Nanobody design against a Nitrospirales DUF1499 protein

The target was a DUF1499 domain-containing protein from a Nitrospirales bacterium, possibly represented here by a single domain. Its site lay along one helix, with contributions from nearby loops and the C-terminal end of the chain.

Target sequence: MKAKTSFHDALPPCPDRPNCVSSQATDSSHFIEPIQFPGSPADAWAVLKFALQSLPRTRVIEESGWYLRAEVKSRVFGFIDDVEFLLDVQKGVIHVRSASRIGYGDLGVNRNRIEHVRKMFR

The binder was a 120-residue nanobody (VHH) with this starting sequence: QVQLQESGGGLVQAGGSLRLSCAASGSTFGIILMGWYRQAPGKQRELVAAILSSGRTIYANSVKGRFTISRDNAANTVYLQMNSLKPEDTAVYYCNVAVLLSEPTLKDYWGQGTQVTVSS

Computed backbone of the complex, before any changes:
Amino acid sequence: MKAKTSFHDALPPCPDRPNCVSSQATDSSHFIEPIQFPGSPADAWAVLKFALQSLPRTRVIEESGWYLRAEVKSRVFGFIDDVEFLLDVQKGVIHVRSASRIGYGDLGVNRNRIEHVRKMFR
Amino acid sequence: QVQLQESGGGLVQAGGSLRLSCAASGSTFGIILMGWYRQAPGKQRELVAAILSSGRTIYANSVKGRFTISRDNAANTVYLQMNSLKPEDTAVYYCNVAVLLSEPTLKDYWGQGTQVTVSS
Repeated sequence: MKAKTSFHDALPPCPDRPNCVSSQATDSSHFIEPIQFPGSPADAWAVLKFALQSLPRTRVIEESGWYLRAEVKSRVFGFIDDVEFLLDVQKGVIHVRSASRIGYGDLGVNRNRIEHVRKMFR
Repeated sequence: QVQLQESGGGLVQAGGSLRLSCAASGSTFGIILMGWYRQAPGKQRELVAAILSSGRTIYANSVKGRFTISRDNAANTVYLQMNSLKPEDTAVYYCNVAVLLSEPTLKDYWGQGTQVTVSS
């Protein structure tokens, strides 16, 4: 009954590879700022989902509470990145994590993806 | 449930204007976002514009300065004024509405699409 399908109050940590960014990382190489947003958490969540639906090759695959995970497929080779969002109502920010499933580096793709999404909240 | 009725598409010459409308009816309580996407043949669907119930607007870079989104809250209707139209704006335009069911749960509704064709 008590399926543990609800979220943690934290996103998974980054692996020790330079293909992950997280707003909850403690080291500078993986760290990226959380998304700040104007207005209410519900408005921000609607904007997030609207923005994600417009990203190329992106599918939302899990959504529960203030948590959302999507898969992003690269155009040329079909590599899969996971992008995750967790809205912290108390702090008024959206925590983010963007990570590649395979490989070692990502040529800045995961960081650039988060910065692209951040622009929709300006 | 929410039903969406789109109108205003059609054929127009480059440089011209069109105004799209999308009226929402049914269980419209809780609409917090209304917006537009478009999809051209052989391309992926892309964001065009959205407007929140607060009046805050969001635009794709490709349409900023040319398109204006607005809404009539009393009529639950969203409008997209499209000026300075270009052939690359040719696409099927889809209305989208997000309804807040219970925080943070949102449900999206989609229109059937309306064709916009811009000839050179």

Residues were numbered sequentially along each chain, without an antibody numbering scheme. All structures and outcomes here came from computation, and no affinity was measured. Each mutant was made from the best design so far, the incumbent, and compared with it.

In the starting model, the target's helix from Ala42 to Ser54 lay against the nanobody's CDRs and framework. The binder's Leu33, Tyr37, Leu47 and Ala50 gathered around the target's Phe50. CDR2 covered the target's Asp43 and Val47 and extended to Pro38, while CDR3 reached across to the loop bearing Gly65 and Trp66.

The Ser54Asp mutant was predicted to be less able to bind the target. The binder's Ser54, in CDR2, had made no steady contact, and aspartate put a negative charge near the target's Asp43. The binder's Arg56 gained a salt bridge to Asp43 but lost its hydrogen bond to the target's Met120 backbone, and the bond from the binder's Asp108 to the target's Gln53 also went. Charge repulsion may have prompted this rearrangement.

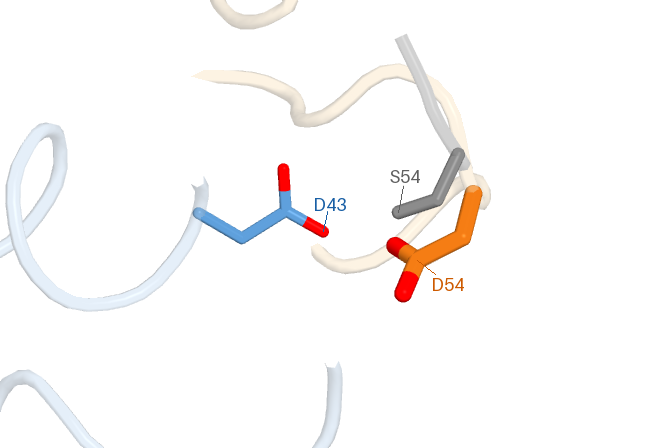
Ser54Asp beside the target's Asp43, with the old side chain gray, the new one orange and target residues blue, as in all the close-ups. Here and below, any dashes link polar atoms that lie close in one sampled model; the text goes by what most predictions agree on, which may be fewer bonds.

Leu33Phe/Glu103Phe was predicted to impair binding severely. Leu33 in CDR1 had rested on the target's Ala46 and Phe50, and Glu103 in CDR3 on Ala42 and Trp66. With both replaced, the binder could not be placed with confidence. An aromatic ring may have been too bulky at either position, but the two effects could not be separated.

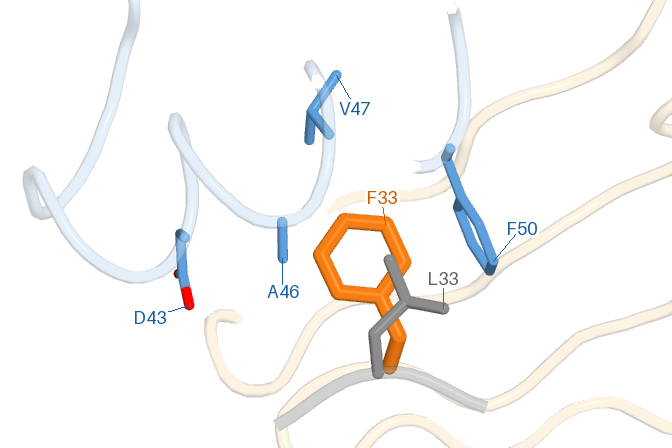
Leu33Phe with the target's Asp43, Ala46, Val47 and Phe50.

With Pro104Tyr, the incumbent was expected to remain by far the better binder. Pro104 in CDR3 had sat against the target's Gly65 and Trp66, and the mutant had no reliable binding pose. Proline is compact and restrains the backbone, so tyrosine may have spoiled both the fit and the shape of the loop.

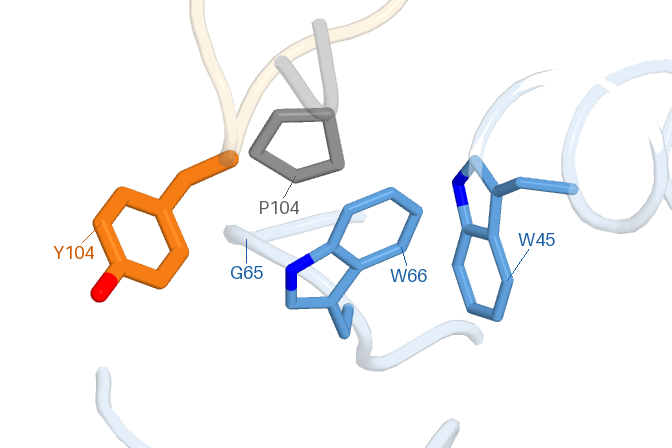
Pro104Tyr with the target's Trp45, Gly65 and Trp66.

For Pro104Glu, the computed result was a large loss of binding relative to the incumbent. Again, no dependable pose replaced the proline's contacts with the target's Gly65 and Trp66. That an aromatic and an acidic side chain fared alike suggested that the proline ring itself mattered.

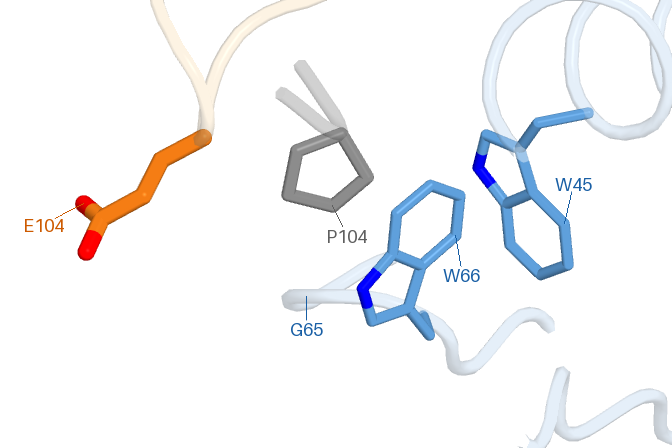
Pro104Glu, laid onto the earlier design's pose, with the target's Trp45, Gly65 and Trp66.

As a result of Ile32Val, predicted affinity fell sharply. Ile32 in CDR1 had lain against the target's Ala42 and Ala46, whereas valine only grazed Asp43 and Ala46. The binder's Glu103 also lost contact with Ala42. Alanines project little from a helix, so the extra carbon of isoleucine was probably needed to reach them.

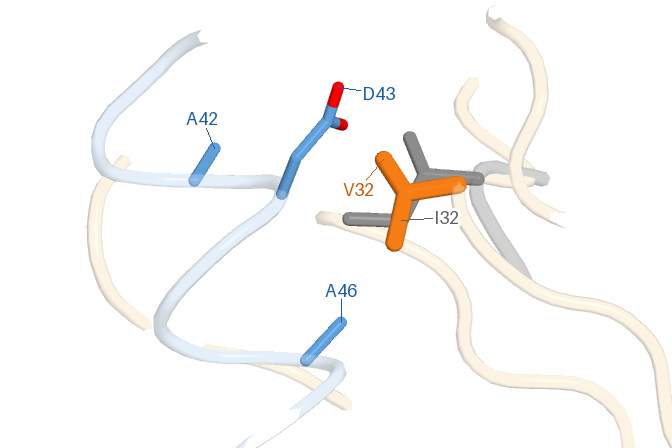
Ile32Val with the target's Ala42, Asp43 and Ala46.

The Arg56Glu mutant was expected to be much less able to bind. Arg56 in CDR2 had leaned on the target's Pro38 and donated a hydrogen bond to the Met120 backbone. Glutamate is shorter, oppositely charged and unable to donate that bond, which may explain why the complex no longer had a well-defined arrangement.

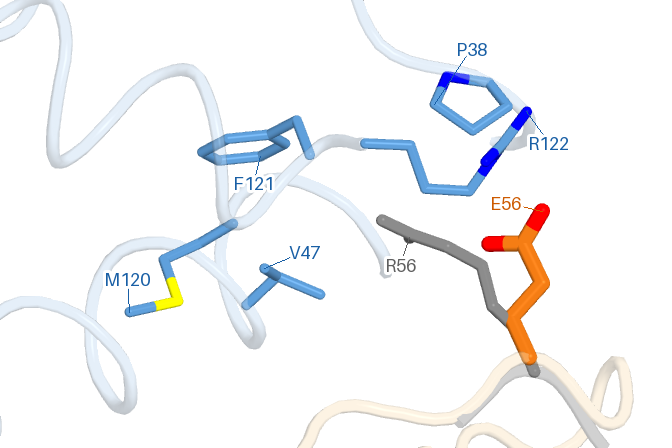
Arg56Glu with the target's Pro38, Val47, Met120, Phe121 and Arg122.

Ser54Thr/Leu106Met was predicted to improve binding, and this mutant became the incumbent. The binder's Thr54 just brushed the target's Asp43, where serine had made no lasting contact. In CDR3, Met106 kept leucine's contacts with the target's Trp45 and Ala46 and added Ala42. The binder's Trp110 settled against the target's Gln53, although hydrogen bonds from Tyr37 to Gln53 and from Arg56 to the Met120 backbone were lost. The longer, flexible methionine plausibly covered more of the helix, but neither mutation was tested alone.

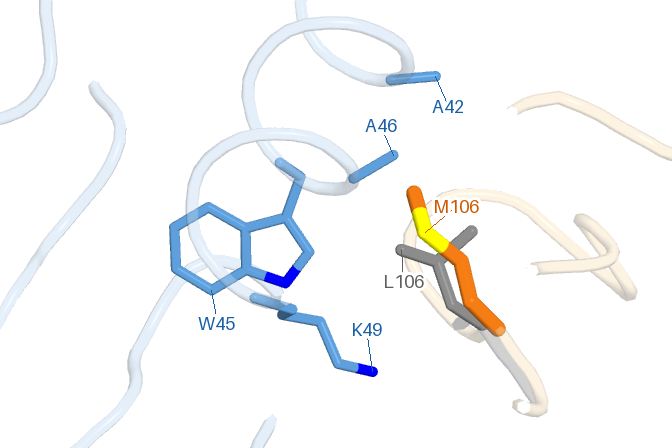
Leu106Met with the target's Ala42, Trp45, Ala46 and Lys49.

With Leu33Glu/Tyr59Trp, the incumbent was predicted to stay well ahead, and the binder adopted a different pose. In place of leucine's contacts with the target's Ala46 and Phe50, Glu33 hydrogen-bonded to the target's Ser54, formed a salt bridge with Lys119 and touched Met120. In CDR2, Tyr59 had skimmed Met120, while Trp59 made no steady contact. A charge on the nonpolar face may have displaced the binder, though the tryptophan could have contributed.

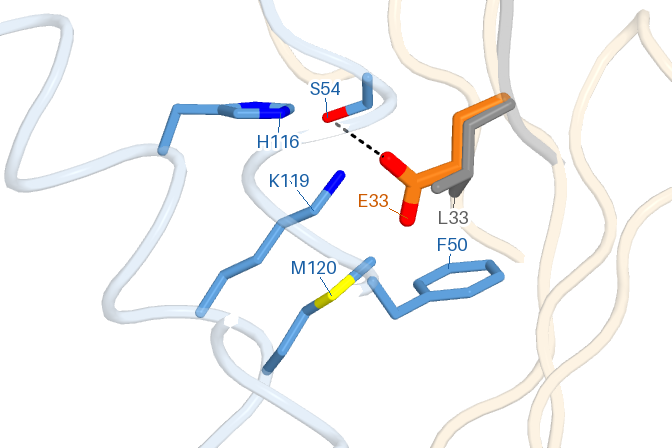
Leu33Glu, with the old binder laid onto the new pose, and the target's Phe50, Ser54, His116, Lys119 and Met120.

Modelled binding for Gly35Pro showed a large loss, also with a different pose. The binder's Gly35, at the end of CDR1, had only just reached the target's Phe50, and proline had no consistent contact. So small a contact hardly explained the result. More likely, proline distorted the strand that carries the binder's Leu33 and Tyr37.

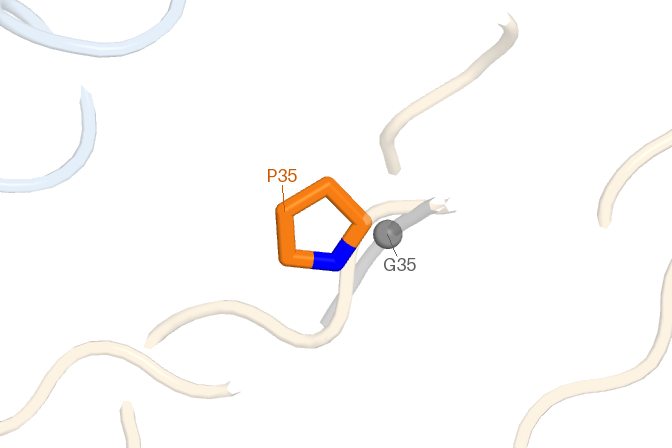
Gly35Pro, with the old binder laid onto the new pose and no target residue close enough to be drawn.

Ile58Leu cost much of the predicted affinity. Ile58 in CDR2 had nestled against the target's Val47 and Met120, and the mutant could not be positioned reliably. The two side chains are equal in size and similarly nonpolar, so shape may have mattered, but the contacts offered no clear explanation.

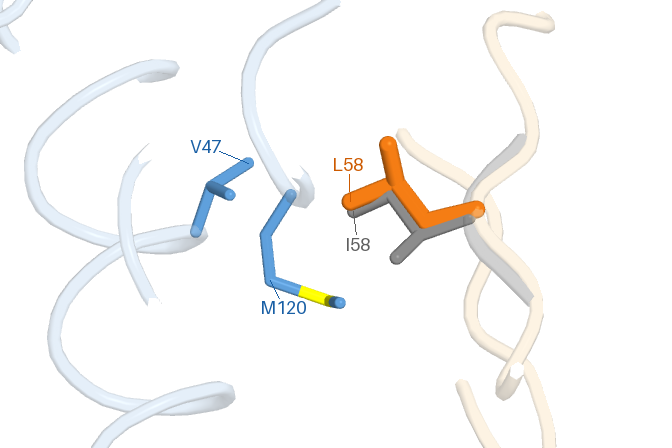
Ile58Leu, laid onto the earlier design's pose, with the target's Val47 and Met120.

The Leu33Gln mutant was expected to be far less able to bind. Leucine's packing against the target's Ala46 and Phe50 gave way to an uncertain pose. This mutation isolated position 33, and suggested that even an uncharged polar group of similar size was poorly suited to that hydrophobic patch.

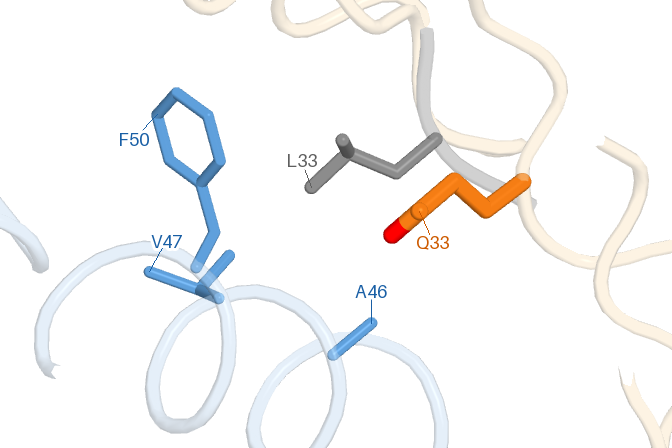
Leu33Gln with the target's Ala46, Val47 and Phe50.

Arg56Trp was predicted to weaken binding greatly. In the incumbent, the binder's Arg56 lay on the target's Pro38 and hydrogen-bonded to the Arg122 backbone. Tryptophan yielded no trustworthy pose, although aromatic rings often stack well on proline. Taken with Arg56Glu, this suggested a need for arginine's flexible reach or positive charge.

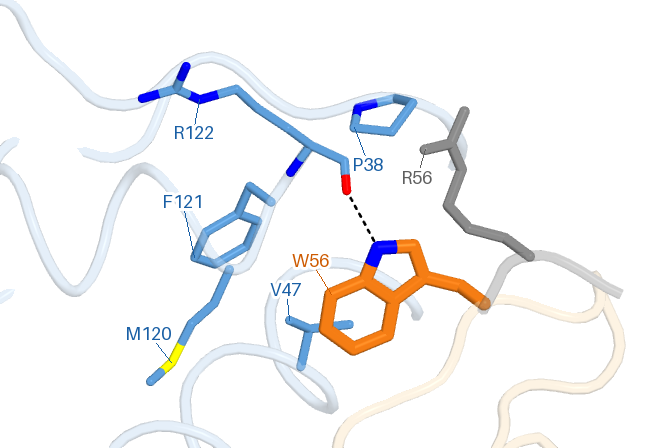
Arg56Trp with the target's Pro38, Val47, Met120, Phe121 and Arg122.

With Asp108Asn, the incumbent was outperformed in predicted binding, and the mutation was kept. Asp108 in CDR3 had hydrogen-bonded to the target's Gln53, which asparagine touched only lightly. However, the binder's framework Arg45 gained a hydrogen bond to the Gln53 backbone and Arg56 regained its bond to the Met120 backbone, while Trp110 left Gln53. The benefit seemed indirect, perhaps because removing the charge let neighboring side chains resettle.

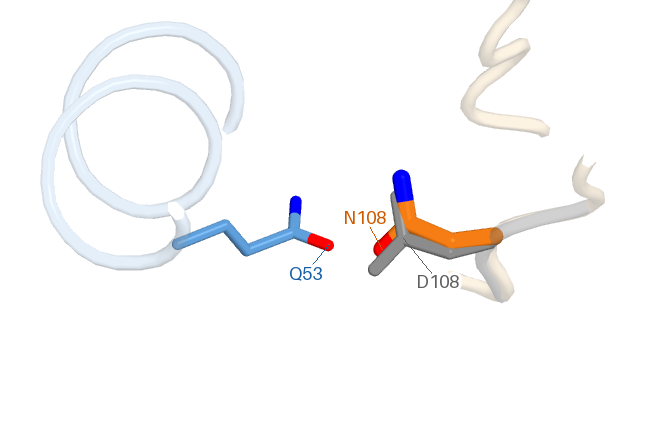
Asp108Asn with the target's Gln53.

For Ala50His, the computed outcome was a steep loss of binding. The binder's Ala50, in CDR2, had sat directly against the target's Phe50, and the mutant had no convincing pose. The methyl group probably left room for the target's ring, space that the larger, polar histidine would have invaded.

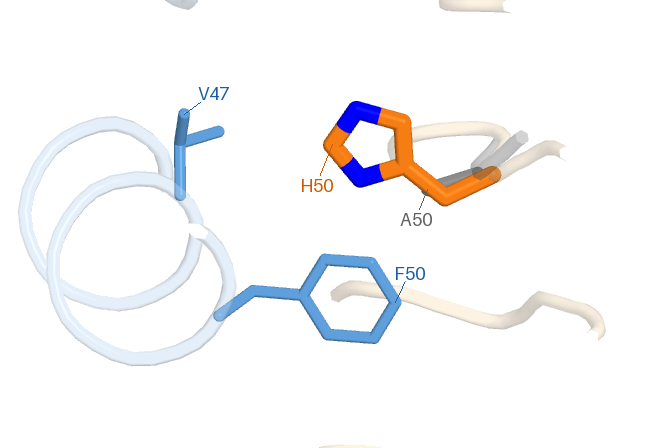
Ala50His with the target's Val47 and Phe50.

As a result of Ala98Phe, predicted affinity was gained, and this mutant took over as incumbent. Ala98 in CDR3 had made no steady contact, whereas phenylalanine packed against the target's Lys49, Phe50 and Gln53. The binder's Asn96 also gained a hydrogen bond to Gln53, though Ile32 lost contact with Ala46. The ring appeared to fill vacant space beside the target's phenylalanine and the aliphatic parts of two long side chains.

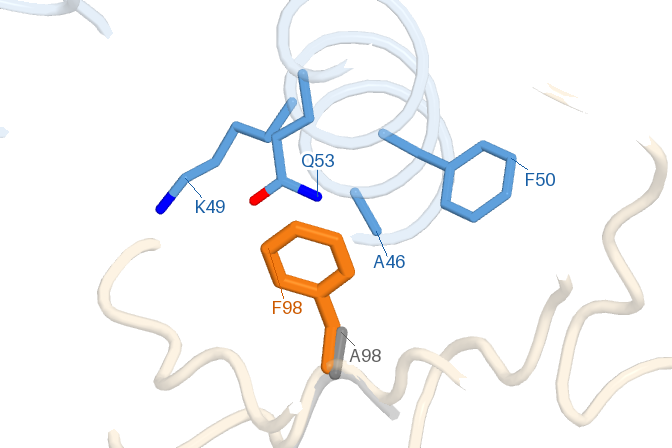
Ala98Phe with the target's Ala46, Lys49, Phe50 and Gln53.

The Phe98Asp/Pro104Ser mutant was predicted to be much less able to bind, and its pose shifted. Asp98 exchanged the ring's packing for a salt bridge with the target's Lys49, but came near the like-charged Glu63. Ser104 kept only a glancing contact with the target's Trp66. The binder's Leu33 lost the target's Val47, and Tyr37 lost both its bond to the Phe50 backbone and its contact with the target's Ser54. Either mutation could have been responsible, and the salt bridge evidently did not compensate.

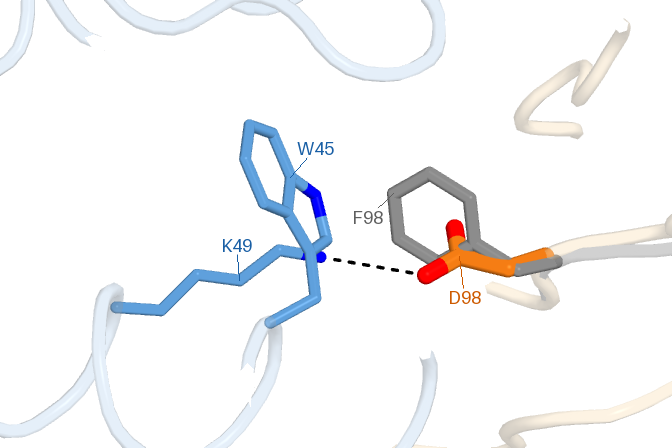
Phe98Asp, with the old binder laid onto the new pose, and the target's Trp45 and Lys49.

Thr54Pro/Ile58Met made little difference to computed binding, so the incumbent stayed. Like threonine, the binder's Pro54 merely grazed the target's Asp43, and Met58 preserved isoleucine's contact with Val47. The hydrogen bond from the binder's Asn96 to the target's Gln53 disappeared. Flexible methionine may have fitted where leucine could not, although the accompanying proline and the different incumbent complicated that comparison.

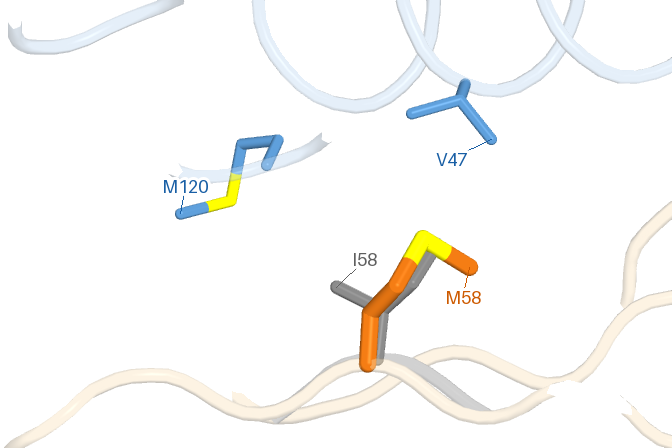
Ile58Met with the target's Val47 and Met120.

With Arg56Ile/Pro104Ala, the incumbent was predicted to remain much the stronger binder. The mutant gave up arginine's contact with the target's Pro38 and proline's with Gly65 and Trp66, and no pose could be assigned with confidence. Both positions had been sensitive to single mutations, so the loss could not be pinned on either.

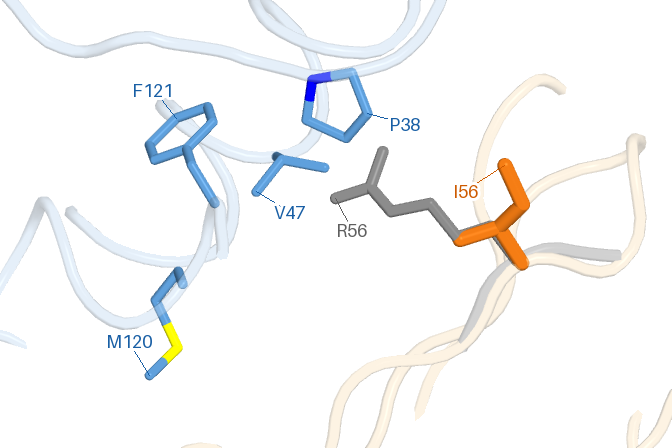
Arg56Ile, laid onto the earlier design's pose, with the target's Pro38, Val47, Met120 and Phe121.

The best design overall carried Ser54Thr/Ala98Phe/Leu106Met/Asp108Asn. It was predicted to bind far better than the starting nanobody, through a confidently modelled interface.

Final sequence: QVQLQESGGGLVQAGGSLRLSCAASGSTFGIILMGWYRQAPGKQRELVAAILSTGRTIYANSVKGRFTISRDNAANTVYLQMNSLKPEDTAVYYCNVFVLLSEPTMKNYWGQGTQVTVSS

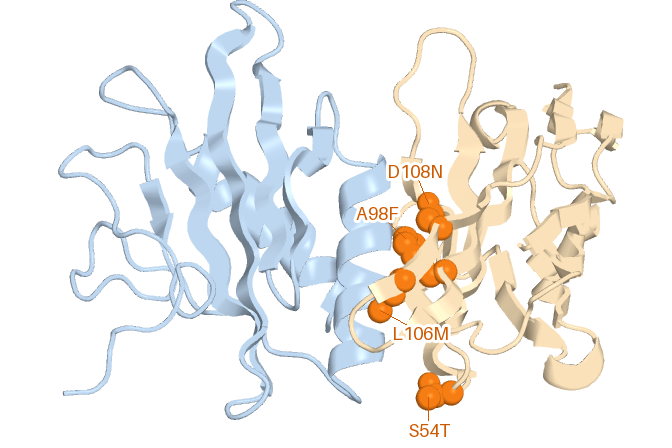
The whole final complex, with the target pale blue, the binder pale orange and the side chains that differ from the start as orange spheres.

The predictions favored a close, largely nonpolar fit along the target's helix. Around the target's Phe50, they favored leucine at binder position 33, small residues at 35 and 50, and phenylalanine at 98. The target's Ala42, Trp45 and Ala46 were well served by Ile32 and Met106, and Val47 by isoleucine or perhaps methionine at 58. The target's Gln53 was the polar hub, hydrogen-bonded in the final model to the binder's Tyr37, Arg45, Asn96 and Asn108, with the neutral amide preferred to aspartate at 108. At the edges, the models favored Arg56 against the target's Pro38 and Pro104 against Gly65 and Trp66, while binder position 54 tolerated several uncharged residues.

The predictions argued against replacing Arg56 or Pro104, shortening Ile32, or placing a polar group at 33, proline at 35, bulk at 50, leucine at 58 or an acid near the target's Asp43. Added bulk was favored at 98, where there appeared to be room for it, whereas every mutant that gained a salt bridge was predicted to bind less well.